# Substitutions in a minibinder against a DUF7793 domain-containing protein

The target is a DUF7793 domain-containing protein from Flavobacteriaceae.

Target sequence: MCRYFENDYSSYRLEGGILHVTYHNRIYIDLDAAIRIVDDRIALHEGRALPVLCDVRSVAGINKPARHYLAIEGSTLIRAVAFLVEPAVSEAMSQFYIRTSYPPIPTRSFKKKEEALKFLRPFVEGKDGLK

Starting minibinder sequence: MKEKLHKMAEEMVKVSKENKQTIKKLQKEVPKAKDPGWKQIMLNTVIQMEKDNQEDIQKTIKLYEAYGGKSGYIYKLMQ

Backbone model:
Amino acid sequence: MCRYFENDYSSYRLEGGILHVTYHNRIYIDLDAAIRIVDDRIALHEGRALPVLCDVRSVAGINKPARHYLAIEGSTLIRAVAFLVEPAVSEAMSQFYIRTSYPPIPTRSFKKKEEALKFLRPFVEGKDGLK
Amino acid sequence: MKEKLHKMAEEMVKVSKENKQTIKKLQKEVPKAKDPGWKQIMLNTVIQMEKDNQEDIQKTIKLYEAYGGKSGYIYKLMQ
């Protein structure tokens, strides 16, 4: 069974121990948006650290304050993050983000969902094996 | 002290160059976009990335100079 939540910026689905975040079509992420995206995500964790799949293919843009916020406060309770990207915008934005915001958690971008999930799978833990 | 400062300058120049390549790649895709709204989003992204990259390298130059570095070194690294 999966849990689902949606706000003005993104939708969230917890499935198979991986939190799936899909950004809405052509949204622009400023600081206020980033704060809300992170707050609503954290609520779904219920205190558990989780691997996260972020589908950013439809994002229109993100400013510098939002990038900094997502890299630091936005890493809260994330074991690892995989960005699902496509040519041209989301691929370029993800590379720019990784190089300039230096997230403190394992972070990679992928064009194929199956490869993103493969990267995240080692970070999925049973209730007794979380470390 | 001088070693750490040079290392910082080298890393920031490397990041700036990599960002320029990312921006160039995106720029080449702009005329290929079929949707006018998406084409405008791509162009705005190029403009923002260029601005951010330029601001970051200028901030690096100012810090380098503030700690006694000569900006000519950074400009040579950028070549």
């Amino acid at each position: 069974m999966c849990r689902y939540f949606e706000n003005d910026y993104s939708s969230y689905r917890l499935e198979g121990g991986i939190l799936h975040v899909t950004y809405h079509n052509r949204i622009y992420i400023d600081l206020d948006a980033a704060i809300r995206i992170v707050d609503d995500r954290i609520a779904l964790h219920e205190g558990r650290a989780l691997p996260v799949l972020c589908d950013v293919r439809s994002v229109a843009g993100i400013n510098k304050p939002a990038r900094h916020y997502l890299a630091i406060e936005g890493s809260t309770l994330i074991r690892a993050v995989a960005f699902l990207v496509e040519p041209a915008v989301s691929e370029a934005m993800s590379q720019f983000y990784i190089r300039t915001s230096y997230p403190p958690i394992p972070t990679r971008s992928f064009k194929k969902k199956e490869e993103a999930l493969k990267f995240l799978r080692p970070f999925v833990e049973g209730k007794d094996g979380l470390k | 002290m001088k070693e750490k400062l040079h290392k910082m300058a080298e890393e920031m120049v490397k990041v700036s160059k990599e960002n320029k390549q990312t921006i160039k790649k995106l720029q080449k895709e702009v005329p290929k976009a079929k949707d006018p709204g998406w084409k405008q989003i791509m162009l705005n992204t190029v403009i923002q990335m260029e601005k951010d990259n330029q601001e970051d390298i200028q901030k690096t130059i100012k810090l380098y100079e503030a700690y006694g570095g000569k900006s000519g070194y950074i400009y040579k690294l950028m070549q």

All structures and outcomes described here are computational predictions, and none has been checked by experiment.

## Where helices 1 and 2 meet the target

The first candidate combines V15→F in the binder's helix 1 with I41→A and T45→M in helix 2. In the starting design, V15 grazes target R99 and T100, I41 rests on target R26 and A60, and T45 lies against target M93. The candidate is predicted to be a much worse binder. No reliable complex emerges, so the disruption cannot be traced to any one substitution, and the starting design remains the current lead.

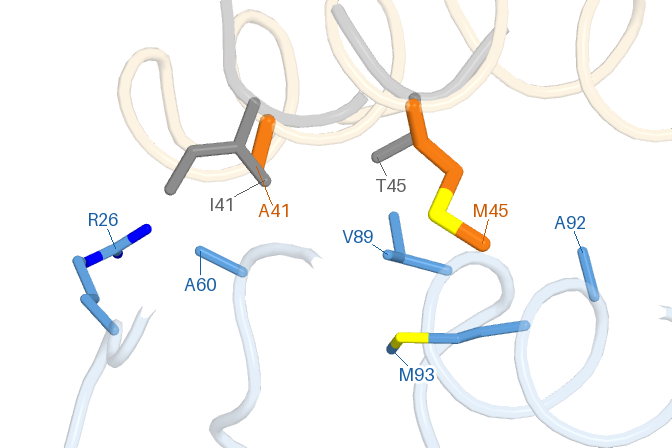
Binder T45→M and I41→A near target R26, A60, V89, A92 and M93, with old side chains in gray, new ones in orange and target residues in blue. In every panel, a dashed line is a polar contact in that particular model; the text goes by what most predictions agree on, which may be fewer bonds.

N19→H replaces a helix 1 asparagine that leans on target F96 and hydrogen-bonds to target R99. The model indicates severely impaired binding and cannot place the binder with confidence. The rigid imidazole ring may fit poorly beside F96, though there is no structure to support this inference.

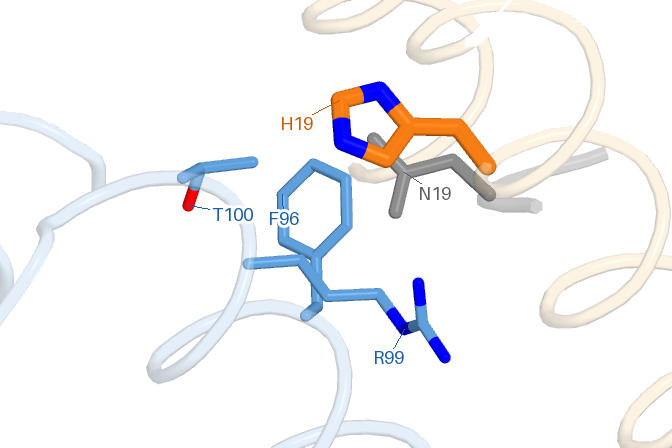
Binder N19→H beside target F96, R99 and T100.

The next candidate pairs T22→W in helix 1 with G37→Y in helix 2. T22 touches target A92 and hydrogen-bonds to target R99, while G37 only brushes target R26. For predicted binding, the pair is harmful. W22 spreads over target E91, A92 and Q95, and Y37 reaches R26, but the hydrogen bonds from binder E18, N19 and T22 to R99 disappear, as does the contact of binder I41 with R26. The large rings seem to displace existing interactions as they add their own.

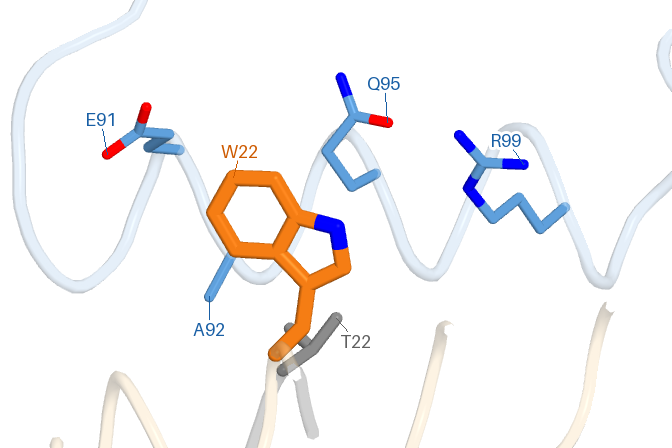
Binder T22→W with target E91, A92, Q95 and R99.

N19→L and T22→I remove both side chains that hydrogen-bond to target R99, and the accompanying T45→N alters the residue resting on target M93. The computed verdict is that the combination is inconsequential, and it is not retained. L19 still meets target F96 and I22 still meets target A92. In a shifted pose, N45 touches target Y28 and G61 and hydrogen-bonds to the backbone of target A60, while binder E11 gains a salt bridge to R99. The original hydrogen bonds thus appear replaceable, so their loss alone probably does not explain the histidine result.

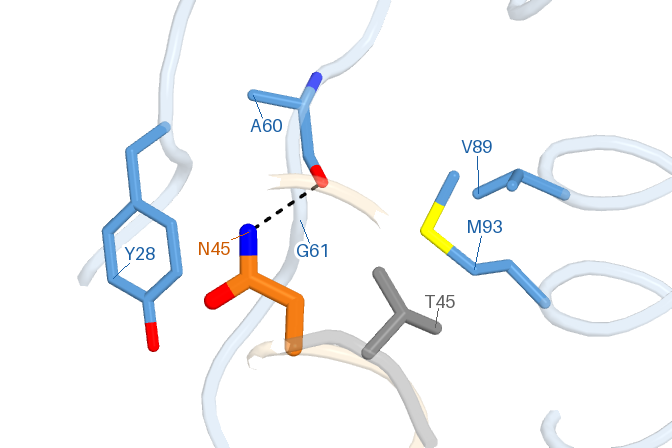
Binder T45→N among target Y28, A60, G61, V89 and M93.

## Helix 2 from target R26 to T100

I41→V shortens a binder side chain that touches target R26 and A60. This is probably a neutral change for predicted binding, and isoleucine stays. Valine keeps the contact with A60 but no longer reaches R26, which suggests that the latter contact contributes little.

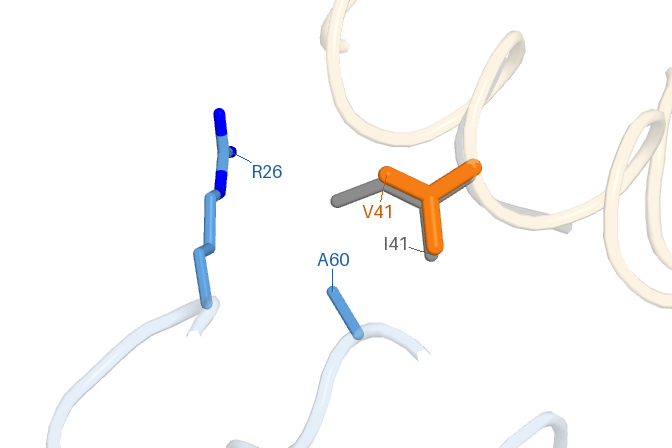
Binder I41→V next to target R26 and A60.

M49→L alters the middle of helix 2, where methionine lies against target A92 and F96. The model indicates improved binding, and this candidate becomes the current lead. L49 retains the contact with F96; binder I23 now joins it on that ring, while binder D52 leaves. A compact, branched side chain may let the two helices settle around the exposed aromatic residue in this background.

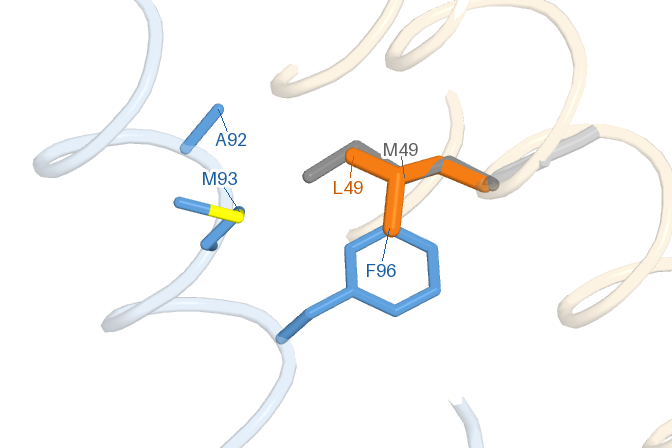
Binder M49→L facing target A92, M93 and F96.

K39→E and M42→Q both lie near the beginning of helix 2. K39 has no stable contact with the target, whereas M42 rests on target V89. For predicted binding, the pair is beneficial, and both substitutions pass into the current lead. E39 now touches V89, and Q42 lies against V89 and target M93 while hydrogen-bonding to the backbone of target V59. Binder W38 extends onto target S58 and V59. In helix 1, V15 gains contact with target R99 as E18 and N19 lose their hydrogen bonds to it. A closer fit against the target's loop may outweigh those losses, although the two substitutions cannot be credited separately.

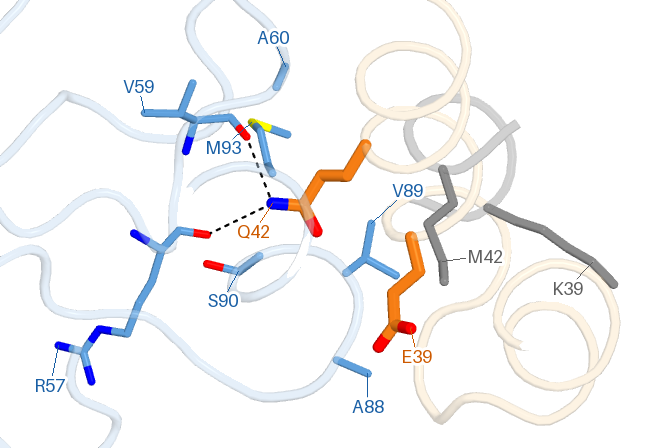
Binder M42→Q and K39→E near target R57, V59, A60, V89 and M93.

N53→H changes a residue farther along helix 2 that touches target T100. The computed verdict is that it makes little difference, and the current lead is kept. Histidine touches the same threonine, so this site apparently has room for a ring but gains nothing from it.

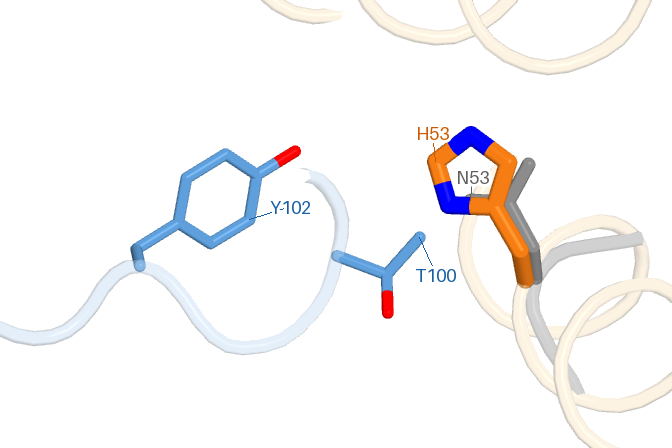
Binder N53→H beside target T100 and Y102.

## The surroundings of target F96, M93 and A88

I23→D in helix 1 is combined with K59→R in helix 2. I23 rests on target F96, and K59 sits near the similarly charged target K64. The candidate is predicted to be a far worse binder. D23 makes no lasting contact, and R59 preserves the unfavorable charge pairing. The pose moves, drawing binder N19 and T22 off F96 while binder M8 and E11 reach target Y102 and R99, respectively. Placing a carboxylate in a hydrophobic cluster is the likelier cause, though it is not tested alone.

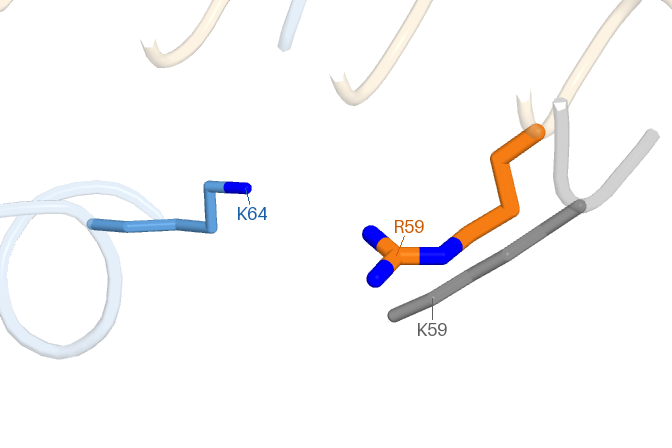
Binder K59→R near target K64.

V46→K and L49→Q alter the center of helix 2. In the current lead, V46 contacts target A92, M93 and F96, and L49 contacts target R67, M93 and F96. The model indicates greatly impaired binding and finds no dependable arrangement of the two proteins. Burying a charged amine and a polar amide against this largely nonpolar surface would be costly, and either could be responsible.

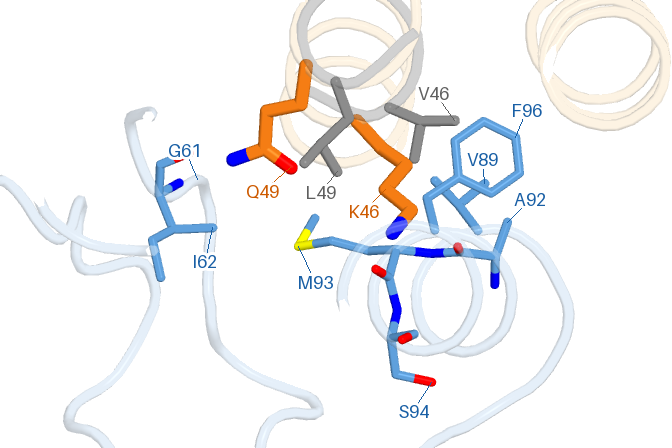
Binder L49→Q and V46→K near target I62, V89, A92, M93 and F96, with the designs superposed.

T45→V exchanges a hydroxyl for a methyl group. Binder T45 now hydrogen-bonds to the backbone of target A60 and touches target G61 and M93. For predicted binding, the substitution is very harmful. V45 instead meets target V89 in a displaced pose, and binder N19, T22 and I23 all leave target F96. Because the two side chains are nearly the same shape, the lost hydrogen bond is a plausible cause. This reading fits the earlier candidates: the tolerated one with asparagine makes that bond, whereas methionine has no comparable donor.

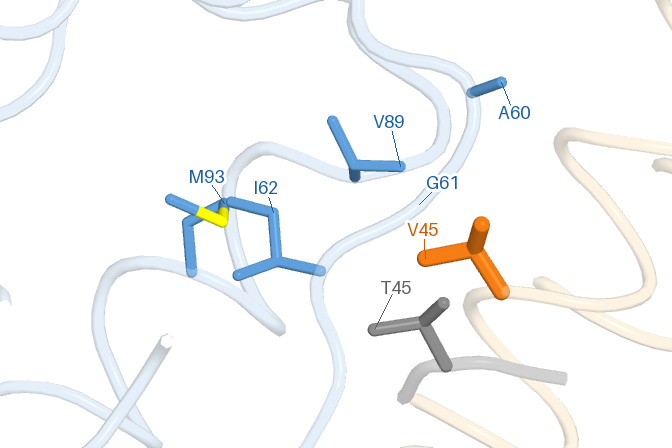
Binder T45→V among target A60, G61, I62, V89 and M93.

L26→D changes the helix 1 leucine that covers target A88 and V89. The computed verdict is strongly detrimental. D26 scarcely reaches A88, the binder shifts, and the contacts of helix 1 with target F96 are again lost. A new salt bridge from binder E11 to target R99 does not compensate. A short, charged side chain presumably cannot shield this nonpolar patch as leucine does.

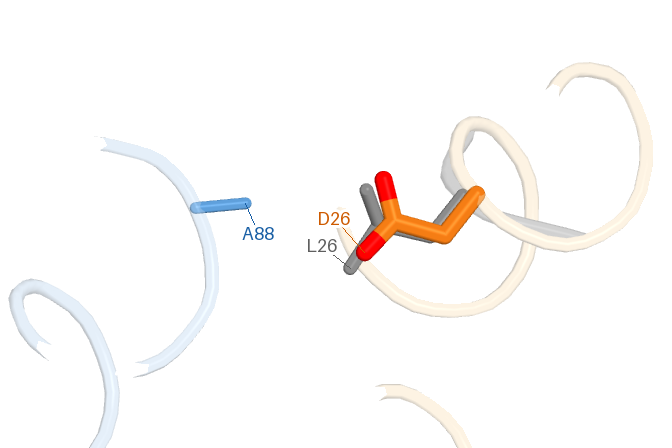
Binder L26→D beside target A88, with the designs superposed.

The next candidate carries N19→D, L49→P and E50→S. N19 rests on target F96, L49 spans target R67, M93 and F96, and E50 just grazes F96. It is predicted to be a much worse binder, with no trustworthy pose. Proline lacks the backbone NH needed in the middle of a helix and is an obvious suspect, but the other substitutions may also contribute.

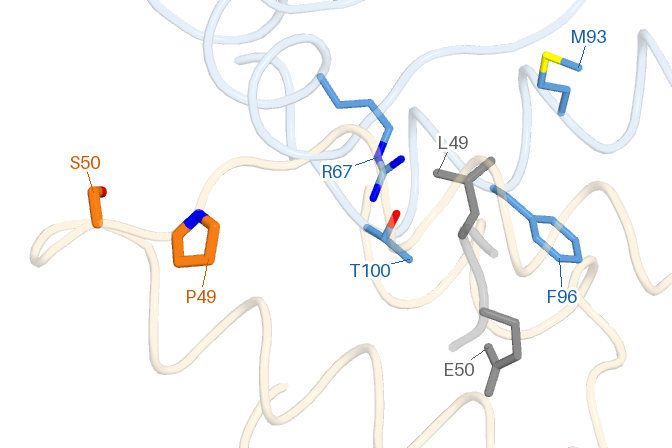
Binder L49→P and E50→S near target R67, M93, F96 and T100, with the designs superposed.

E29→Q removes a negative charge from a helix 1 residue that only skims target A88. The model indicates impaired binding, so glutamate is kept. Q29 has no persistent contact, and in the altered pose binder V15 meets target F96 while N19, T22 and I23 withdraw from it. The slight original contact does not explain this response.

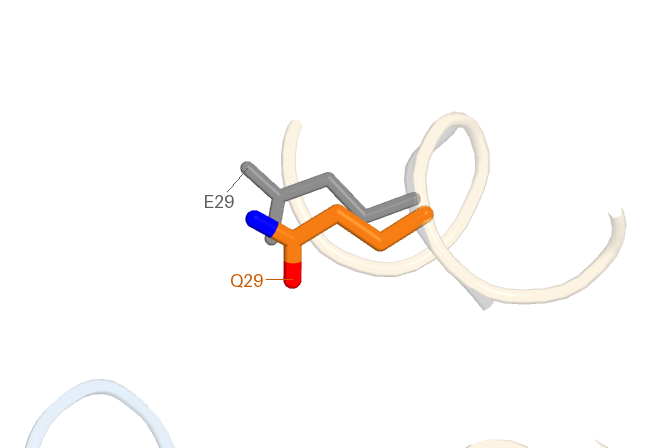
Binder E29→Q, with the designs superposed and no target residue close enough to be drawn.

## The patches around target V89, R99 and F96

K25→R in helix 1 is combined with Q42→M and L49→M, which restore the starting residues in helix 2. K25 makes no regular contact with the target. Q42 hydrogen-bonds to the backbone of target V59 and touches target V89 and M93, while L49 touches target R67, M93 and F96. For predicted binding, the combination is beneficial, and it becomes the current lead. R25 lightly touches target A88. M42 gives up the hydrogen bond but extends onto target P87 and S90, and M49 adds target Y97. Broader packing by the flexible methionines may help, but neither is isolated from K25→R. Since leucine earlier outperformed methionine at 49, the preference there may depend on the surrounding sequence.

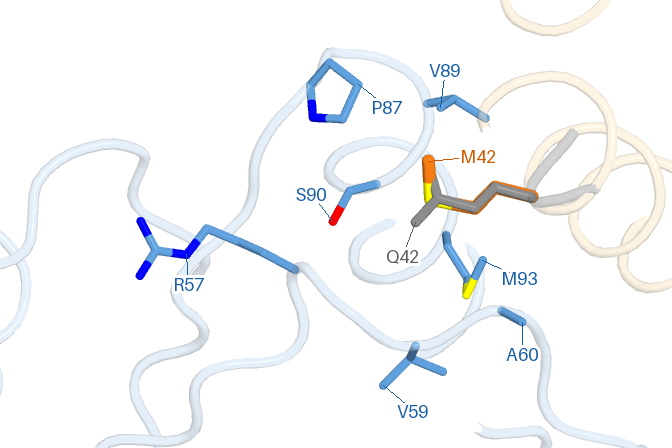
Binder Q42→M among target V59, A60, P87, V89, S90 and M93.

V15→I enlarges the binder residue that lies against target R99. The computed verdict is that the change is inconsequential, and valine is retained. Isoleucine makes the same contact, and its extra carbon apparently finds nothing further to engage.

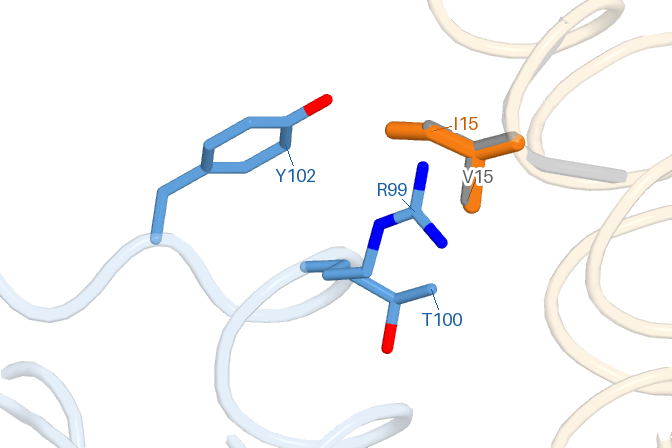
Binder V15→I near target R99, T100 and Y102.

V15→Q is paired with W38→E. V15 touches target R99, while W38, early in helix 2, covers target R26, S58, V59 and A60. The candidate is predicted to be a far worse binder. Q15 stays on R99 and adds a hydrogen bond to target Y102, but E38 hardly reaches R26. The pose shifts, pulling binder T22 and I23 from target F96 and binder E39 from target P87. Loss of the broad indole surface is the more plausible cause, and the opposite charges of E38 and R26 yield no salt bridge in its place.

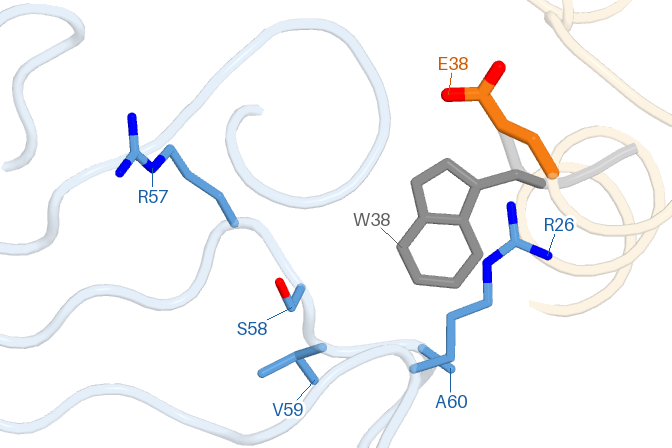
Binder W38→E beside target R26, R57, S58, V59 and A60.

E50→T replaces a helix 2 glutamate that only brushes target F96. The model indicates severely impaired binding and gives no credible complex. So marginal a contact does not account for the result. Threonine's weaker helix propensity or the lost charge could matter, but both explanations are conjecture.

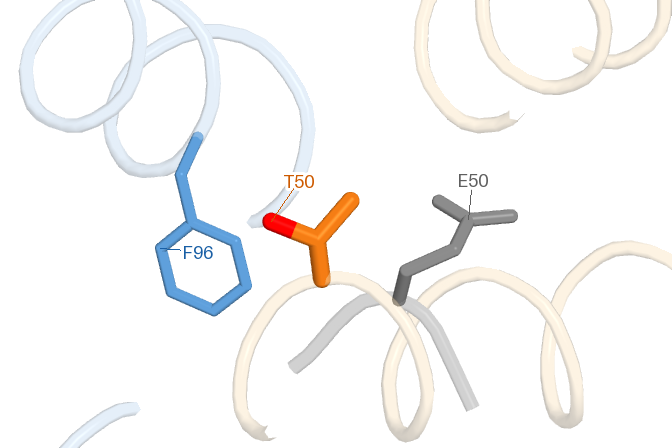
Binder E50→T near target F96.

## What the target asks of a binder

The best design overall is the candidate made by K25→R, Q42→M and L49→M, which also inherits K39→E.

Final sequence: MKEKLHKMAEEMVKVSKENKQTIKRLQKEVPKAKDPGWEQIMLNTVIQMEKDNQEDIQKTIKLYEAYGGKSGYIYKLMQ

Its interface is modelled with confidence, and it is predicted to bind far better than the starting design. Because both methionines are restored, it differs from the start only by K25→R and K39→E. The net gain belongs to this pair, although neither is tested alone.

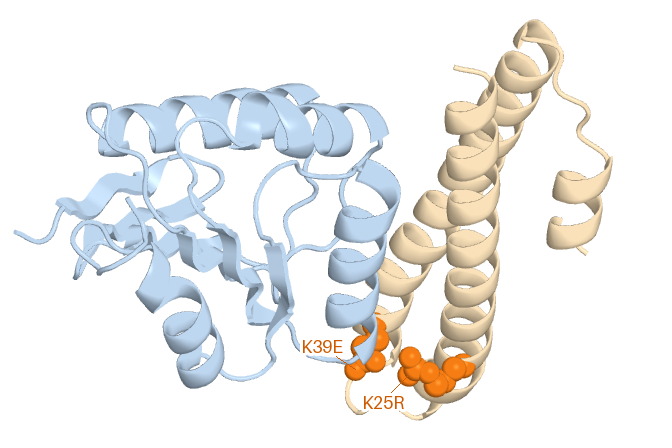
The whole final complex, with the target in pale blue, the binder in pale orange and side chains that differ from the start as orange spheres.

The predictions favor a binder that covers the target's nonpolar face at A88, V89, A92, M93 and F96. Binder I23, L26, M42, V46 and M49 supply the hydrophobic side chains, with N19 and T22 also resting on F96. Leucine can serve at 49, and glutamine at 42 when paired with E39. Against the target's loop at S58 to G61, the favored residues are a broad aromatic at binder position 38 and a small hydrogen-bond donor at 45. At the rim, the final model pairs binder E18 with target R99, D35 with target R26, D52 with target R67 and D56 with target K64, and it keeps R25 and E39 near target A88 and V89.

Conservative substitutions at binder positions 15 and 41, and histidine at 53, are tolerated without predicted gain. The predictions disfavor charged residues in the hydrophobic center, proline within helix 2, histidine at 19, valine at 45 and the pairing of bulky aromatics at 22 and 37. They also favor leaving binder E29 and E50 in place, even though neither makes more than a glancing contact with the target.